# An antibody Fv against a Lactobacillus carboxymuconolactone decarboxylase family protein

The starting design is an antibody Fv set against helices and adjoining loops of a carboxymuconolactone decarboxylase family protein from Lactobacillus. All structures and effects described here come from computation, not experiment.

Target: MSIKDEAQAAHANLLAKTDPEALERINHFAFDELQNDVDLPDRTKMLSTLAYLLGCQGLDEYKIMLPVALDNSVSPVGAKEVLYQAPDYLGLSRVLPFFKATNDILTARGIKLPLAG

Starting design: VH: EVQLQESGPSLVKPSQTLSLTCSVTGDSVTSGYWSWIRKFPGNKLEYMGYIYDDGQTNYHPSLKSRISITRDTSKNQYYLQLNSVTTEDTATYYCARQSAQYWGQGTSVTVSS VL: DIVLTQSPATLSVTPGDSVSLSCRASQSILIMLHWYQQKSHESPRLLIKYRSWLLSGIPSRFSGSGSGTDFTLSINSVETEDFGMYFCQQSYEMPYTFGGGTKLEIK

Predicted complex (target, then binder):
């Protein structure tokens, strides 16, 4: 198992053993209730979510939510635009780990880098 | 709301190109991503590939040398071309949107001499 | 490629029974697991995406759980319209793959 796979699984494995009911409720709230209650286009919801996670430095959740965004009307170029806008506001050092995570996820999903746009 | 309908030939000879059309209503083919999925005899499903709203494509590695997914935004259609078919390409072909949230009815394609 | 193994291959039940269908991935796929139903002569229908996100219009007796490598689709009090094939599918990495299916049939 790659270091990437272990890092991506660590969050779920920790709570699944110690707090399985809490994990279930967190996932239900995050995916079932909040996503259905917001009156915005799916693309806008997903781009906003990625931007929030970047801003709060939620790398582990970003790695979960980026595939969701790509499945819900966010193109690879659109996802990268969130990152391209960020260094002027957050500083390059805070953004670089998200570039790496994004590239790893895009590559795993078969998307060629560099992107055409 | 979103509806997809496959069309194309039901019989294709080996070594020829299979060409299918997916007609989309209720959404634009420039929004989201659009997939081709096939079901072989024996209930095996294979995700063939997709085209994103910006026109980028991603294909199953085993098909990459023979598959092409394209679109025509003026007709709100997207297409599958599968070159050099063999009898092993006999399947029901589906078009689908957003990780297969919406599926077409499916079109049965037989590859036979 | 990520292999999804569904068990059992066939599950025979009486309407009113509650059942669980298993899908196991050959490596972690986080929550990138989706469940489909396919009845005879119909297209597959997406029931649940991202492990537990129940699609609009799908009865609340359907639910999904699990994470990482082990996933479960649960049907509380099976109804006659629920019989058919069930497939899991991962969207973690290309090629996206489907499980072999579980046939839910009337006893």
């Amino acid at each position: 198992m790659s270091i990437k796979d272990e890092a991506q699984a660590a969050h779920a494995n920790l709570l699944a053993k110690t707090d399985p009911e809490a994990l279930e409720r967190i996932n239900h709230f995050a995916f079932d209730e909040l996503q259905n209650d917001v009156d915005l286009p799916d693309r806008t919801k997903m781009l906003s979510t990625l931007a929030y996670l970047l801003g709060c430095q939620g790398l582990d959740e970003y790695k979960i939510m980026l595939p969701v965004a790509l499945d819900n009307s966010v193109s690879p170029v659109g996802a990268k635009e969130v990152l391209y806008q960020a260094p002027d506001y957050l500083g390059l050092s805070r953004v670089l780990p998200f570039f790496k995570a994004t590239n790893d996820i895009l590559t795993a999903r078969g998307i060629k880098l560099p992107l055409a746009g | 709301e979103v509806q997809l309908q496959e069309s194309g030939p039901s019989l294709v000879k080996p070594s020829q190109t299979l060409s299918l059309t997916c007609s989309v209503t209720g959404d634009s083919v420039t929004s989201g991503y659009w997939s081709w999925i096939r079901k072989f005899p024996g209930n095996k499903l294979e995700y063939m590939g997709y085209i994103y709203d910006d026109g980028q494509t991603n294909y199953h590695p085993s098909l990459k040398s023979r598959i092409s997914i394209t679109r025509d935004t003026s007709k709100n259609q997207y297409y599958l071309q599968l070159n050099s078919v063999t009898t092993e390409d006999t399947a029901t072909y589906y078009c689908a949107r957003q990780s297969a949230q919406y599926w077409g009815q499916g079109t049965s394609v037989t590859v036979s001499s | 490629d990520i292999v999804l193994t569904q068990s059992p291959a066939t599950l025979s039940v009486t309407p009113g029974d509650s059942v669980s269908l298993s899908c196991r991935a050959s490596q972690s796929i986080l929550i990138m697991l989706h469940w489909y139903q396919q009845k005879s002569h119909e297209s597959p229908r997406l029931l649940i995406k991202y492990r537990s996100w129940l699609l609009s219009g799908i009865p609340s007796r359907f639910s999904g759980s699990g994470s990482g490598t082990d996933f479960t689709l649960s049907i509380n009090s099976v109804e006659t319209e629920d019989f058919g094939m069930y497939f899991c599918q991962q969207s973690y990495e290309m090629p996206y793959t489907f499980g072999g299916g579980t046939k839910l049939e009337i006893k």

Binder residues are marked HC (heavy chain) or LC (light chain), and unmarked residues belong to the target. Numbering is sequential along each chain.

Target D71 takes hydrogen bonds from HC Y33, HC S99 and LC Y50, while R109 bonds with HC Y50, LC S91 and LC Y96. LC M94 pairs backbone to backbone with A108. LC I31 and LC M32 cover I64, and HC Y52 rests on P76. Each step mutates the incumbent, the best design so far.

## Step 1: HC N58→A

The HC N58→A substitution enhances predicted affinity and is kept. Both side chains pack on target G110, but alanine may let CDR-H2 settle closer: HC Y50 gains I111, HC Y52 gains L70, and HC D54 gains S75. Light-chain packing on I64 is lost.

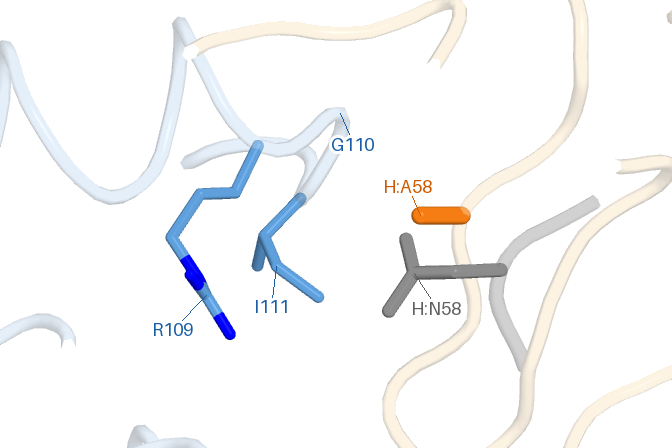
HC N58→A beside target R109, G110 and I111, with the old side chain gray, the new orange and the target blue. Dashes in these pictures mark polar contacts in a single prediction; a bond that most other predictions lack is treated as absent in the text.

## Step 2: LC S91→L and LC M94→W

When LC S91→L and LC M94→W are introduced, the modelled complex is weaker. In CDR-L3, leucine loses serine's marginal contact with D71 and R109, while tryptophan keeps methionine's contacts with A108 through G110. Elsewhere, the HC Y33 bond to D71 and packing on P67 and V68 disappear. Either mutation could be responsible.

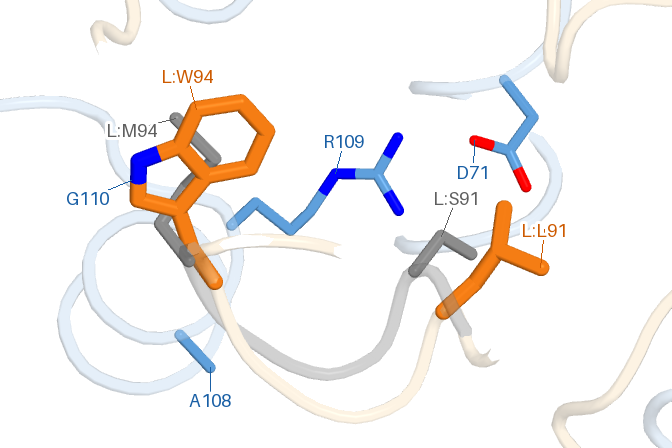
LC S91→L and LC M94→W with target D71, A108, R109 and G110.

## Step 3: LC L30→I

The predicted binding verdict for LC L30→I is steady, and the incumbent stays. Leucine has no lasting target contact from this CDR-L1 position, and its isomer only grazes I64.

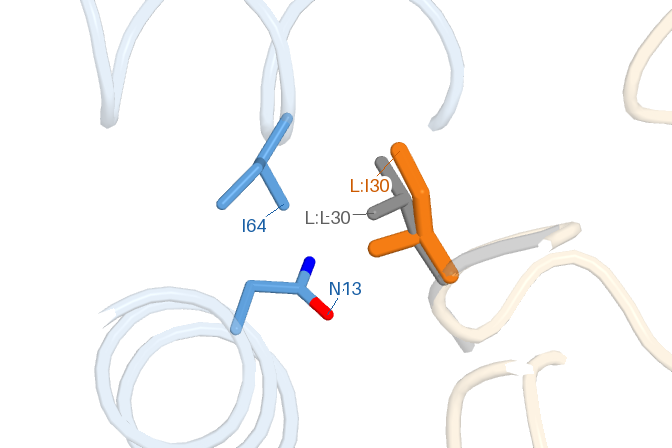
LC L30→I near target N13 and I64, with the old binder laid onto the new pose.

## Step 4: LC M94→Y

Relative to the incumbent, LC M94→Y makes a far poorer predicted binder. Methionine lies across R109 and G110, but with tyrosine no reliable pose emerges. Size alone cannot explain this, since the larger tryptophan kept those contacts.

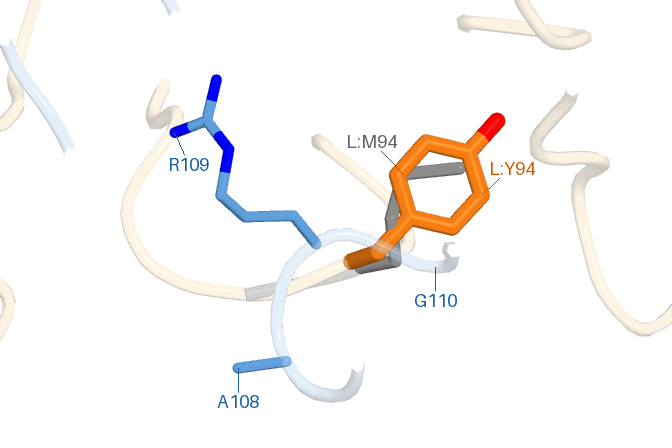
LC M94→Y with target A108, R109 and G110.

## Step 5: LC S56→L

LC S56→L is predicted to preserve affinity and is not adopted. The CDR-L2 serine only brushes target M1, and leucine finds no consistent partner.

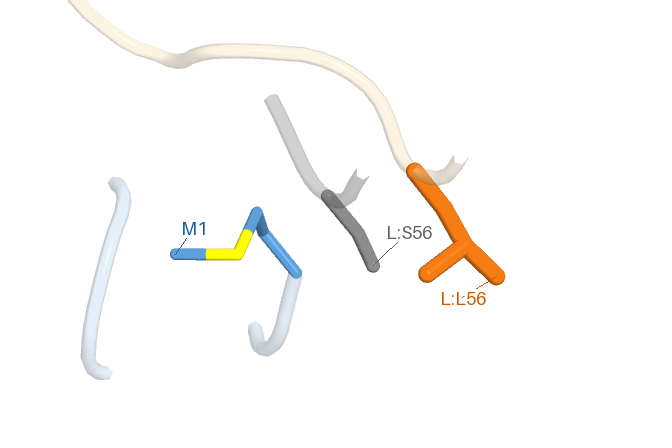
LC S56→L near target M1.

## Step 6: LC S91→N

The LC S91→N substitution enhances computed affinity and joins the incumbent. Serine scarcely reaches D71 or R109. Asparagine hydrogen-bonds to D71 and, through its backbone, to R109. Its longer reach and amide donor plausibly suit the target's carboxylate.

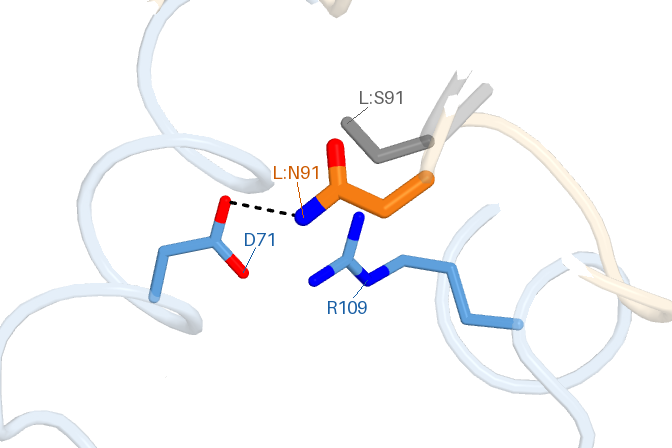
LC S91→N with target D71 and R109.

## Step 7: LC N91→Y and LC Y96→Q

With LC N91→Y and LC Y96→Q, the predicted complex is far weaker. The pair replaces both the asparagine bridging D71 and R109 and the ring packed on R109. No dependable pose remains to show which change matters more.

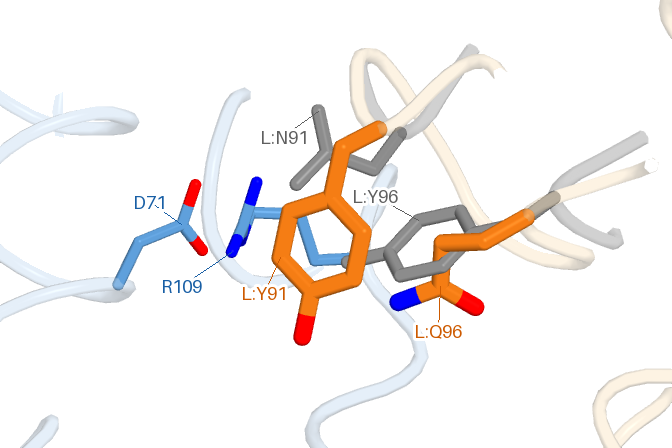
LC N91→Y and LC Y96→Q with target D71 and R109.

## Step 8: HC Y33→G and LC Y92→F

The computed verdict on HC Y33→G with LC Y92→F is improved binding, and both are carried forward. Glycine gives up the CDR-H1 tyrosine's packing and hydrogen bond with D71, while LC 92 remains at the fringe of A108 and R109. HC Y50 leaves I111, but HC D53 gains a salt bridge with R43. Removing the ring may let the heavy chain reseat, although neither mutation is tested alone.

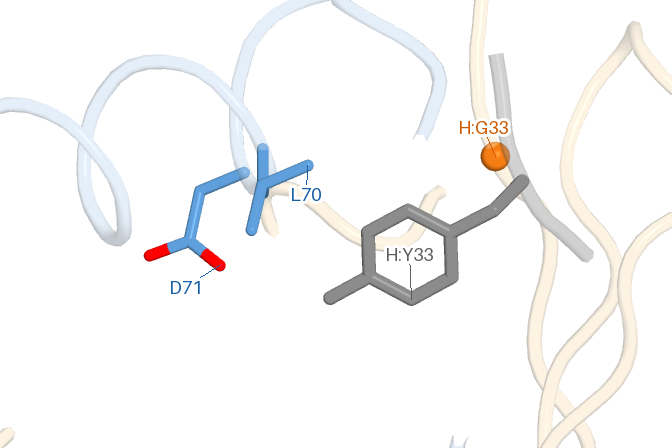
HC Y33→G with target L70 and D71.

## Step 9: HC A58→M and LC F92→Y

Against the incumbent, HC A58→M with LC F92→Y gives a much poorer predicted binder. Methionine still packs on G110, and LC 92 stays peripheral. However, HC Y50 loses its bond to the R109 backbone, and HC Y52 loses its bond and packing with L70. Crowding at HC 58 is the likelier cause, since earlier incumbents carried LC Y92.

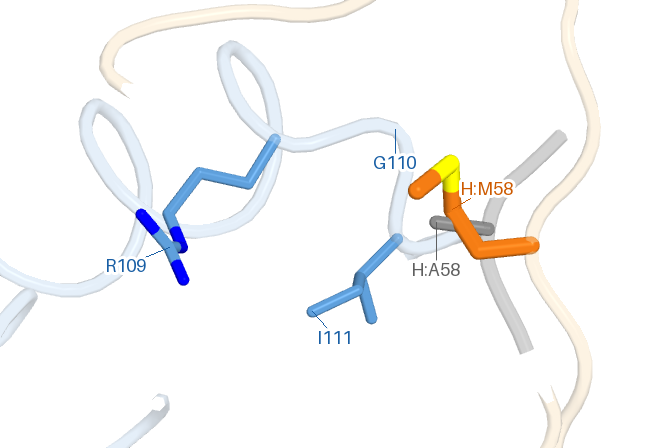
HC A58→M with target R109, G110 and I111.

## Step 10: LC F92→L

LC F92→L is expected to preserve affinity, so phenylalanine stays. The ring skims A108 and R109, and leucine skims only R109. A new bond from LC Y50 to N72 brings no clear benefit.

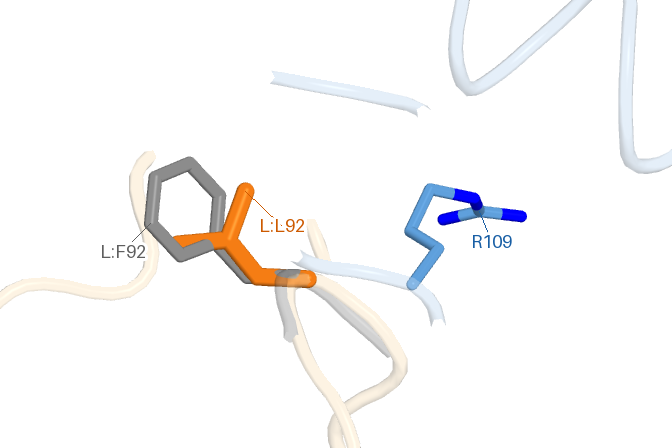
LC F92→L near target R109.

## Step 11: LC Y50→L and LC M94→W

Substituting LC Y50→L and LC M94→W sharply reduces predicted affinity. The CDR-L2 tyrosine packs on A9 and V68 and bonds to D71, whereas leucine only grazes A9, A10 and N13. Tryptophan again keeps methionine's contacts. LC N91 also loses D71, and new heavy-chain contacts with R109 and I111 do not compensate. The weakened hold on D71 is a plausible cause, though tryptophan may contribute.

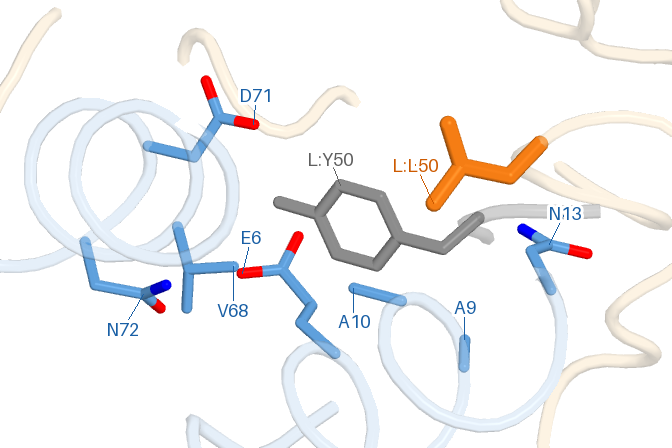
LC Y50→L among target A9, A10, N13, V68 and D71.

## Step 12: LC N91→H

When LC N91→H is introduced, the modelled complex is weaker. Histidine retains the bonds to D71 and R109, but LC Y96 no longer packs on R109, nor LC K49 on E6. The bulkier ring may disturb its neighbours, suggesting that LC 91 needs compactness as well as polarity.

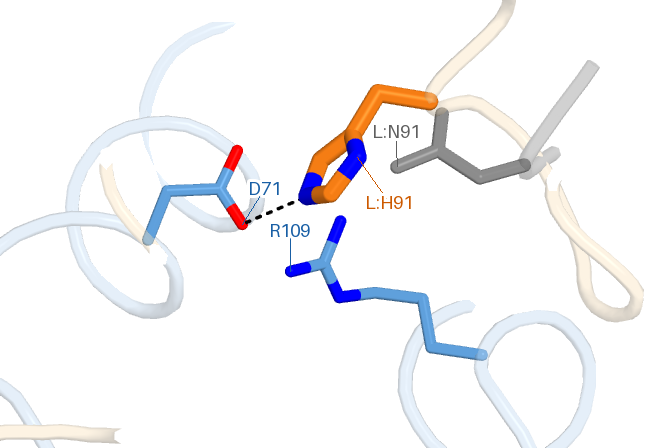
LC N91→H with target D71 and R109.

## Step 13: HC S31→D

Predicted binding holds steady with HC S31→D, which is not kept. In CDR-H1, aspartate trades serine's backbone hydrogen bond to S73 for a side-chain one, apparently an even exchange. LC K49 loses its packing on E6.

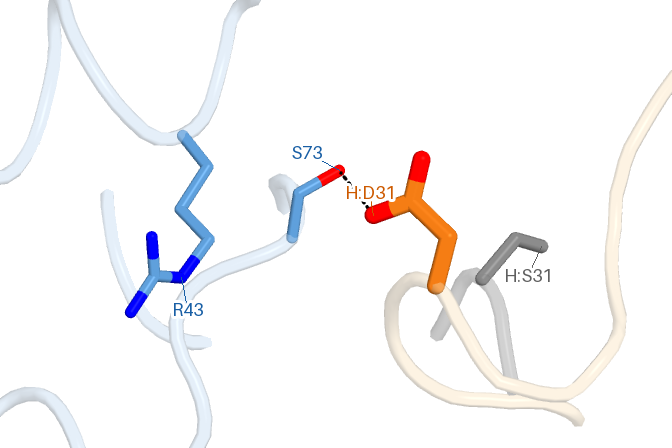
HC S31→D with target R43 and S73.

## Step 14: HC T30→D

Relative to the incumbent, HC T30→D makes an equivalent predicted binder and is set aside. Threonine's backbone bond to R43 disappears, as does the HC D53 salt bridge, and aspartate finds no partner. These losses cost surprisingly little, so R43 may be a secondary contact.

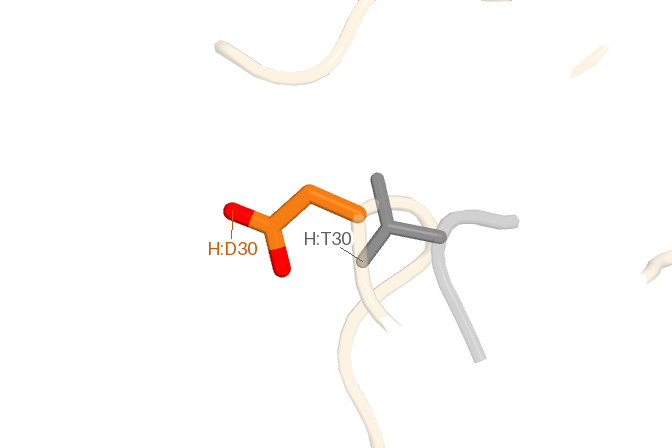
HC T30→D, with no target residue close enough to be drawn.

## Step 15: HC A58→F and LC L55→K

HC A58→F with LC L55→K is predicted to reduce affinity greatly. Phenylalanine packs on G110, and lysine loses leucine's faint contact with M1. The pose shifts, bringing HC Q98 onto D71 while HC Y50 and HC Y52 lose the same contacts as in step 9. The repetition implicates bulk at HC 58, without isolating it.

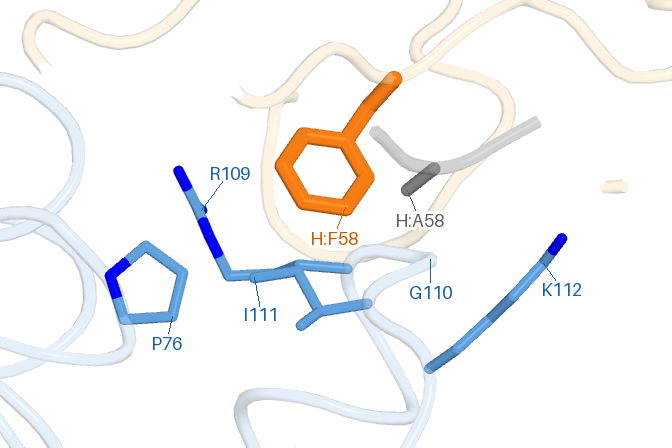
HC A58→F with target P76, R109, G110, I111 and K112.

## Step 16: LC L54→T and LC F92→T

The LC L54→T and LC F92→T substitutions are together neutral for predicted affinity, leaving the incumbent in place. LC 54 exchanges a glancing contact with M1 for one with D32, and LC 92 still only brushes A108 and R109. LC Y50 gains a bond to N72, while LC W53 leaves A9.

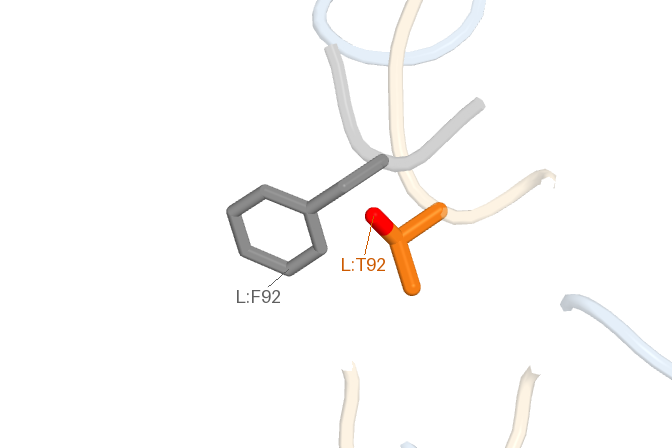
LC F92→T, with no target residue near enough to be drawn.

## Step 17: LC Y50→I

With LC Y50→I, the computed complex is weaker. Isoleucine still packs on V68 but misses A9 and has no hydroxyl to offer D71. LC Y96 also loses its hold on R109. As with leucine, an aliphatic side chain seems unable to do tyrosine's combined job of packing and bonding.

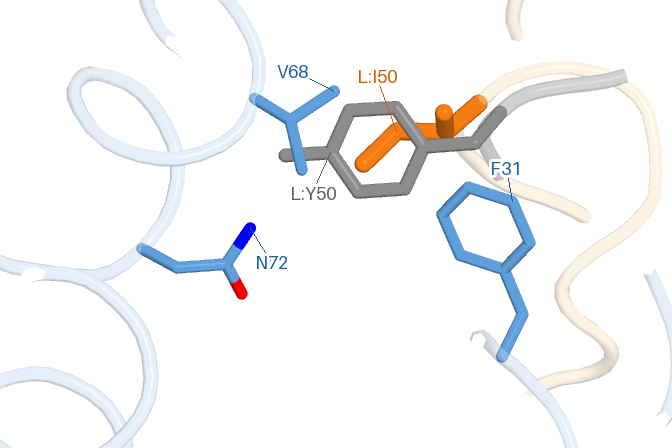
LC Y50→I with target F31, V68 and N72, the old binder laid onto the new pose.

## Step 18: HC Q56→N and LC W53→I

The predicted verdict on HC Q56→N with LC W53→I is improved binding, and both are kept. The shorter CDR-H2 amide retains L115 and the bond to the A116 backbone, and packs on A116 instead of P76. Isoleucine abandons tryptophan's contacts with M1, D5, Q8 and A9. LC Y50 gains a bond to N72, but that also appeared in neutral steps, so the contacts leave the gain unexplained.

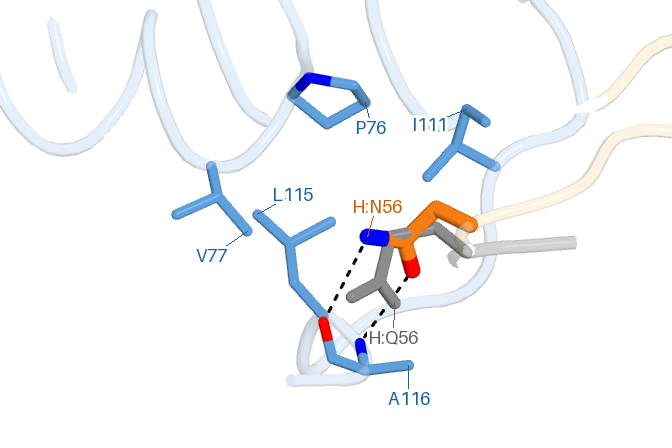
HC Q56→N with target P76, V77, I111, L115 and A116.

## The resulting design

The best design carries HC Y33→G, HC Q56→N, HC N58→A, LC S91→N, LC Y92→F and LC W53→I. It is predicted to bind far better than the start, with a confidently modelled interface.

Final design: VH: EVQLQESGPSLVKPSQTLSLTCSVTGDSVTSGGWSWIRKFPGNKLEYMGYIYDDGNTAYHPSLKSRISITRDTSKNQYYLQLNSVTTEDTATYYCARQSAQYWGQGTSVTVSS VL: DIVLTQSPATLSVTPGDSVSLSCRASQSILIMLHWYQQKSHESPRLLIKYRSILLSGIPSRFSGSGSGTDFTLSINSVETEDFGMYFCQQNFEMPYTFGGGTKLEIK

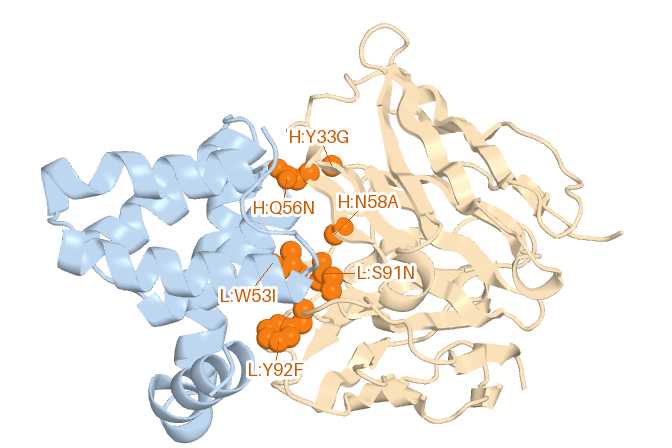
The whole final complex, with the target pale blue, the binder pale orange and side chains that differ from the start as orange spheres.

## What the target wants

The predictions favor a binder centred on target D71 and R109. D71 is best served by tyrosine at LC 50, which also covers V68, and a compact amide at LC 91. Around R109, the preferred arrangement has LC Y96 on the side chain, HC Y50 bonded to the backbone, and LC M94 lying alongside, paired with A108.

CDR-H2 supplies the rest of the main surface, with small alanine at HC 58 against G110, aromatic HC Y52 across L70, P76 and I111, and an amide at HC 56 beside A116. LC 30, LC 56, LC 92, HC 30 and HC 31 tolerate the changes tried, and the large rings at HC 33 and LC 53 appear dispensable.

The predictions argue against aliphatic replacements at LC 50, tyrosine at LC 94 and histidine at LC 91. On the evidence of paired mutations, they also disfavor bulk at HC 58 and large hydrophobic residues at LC 91.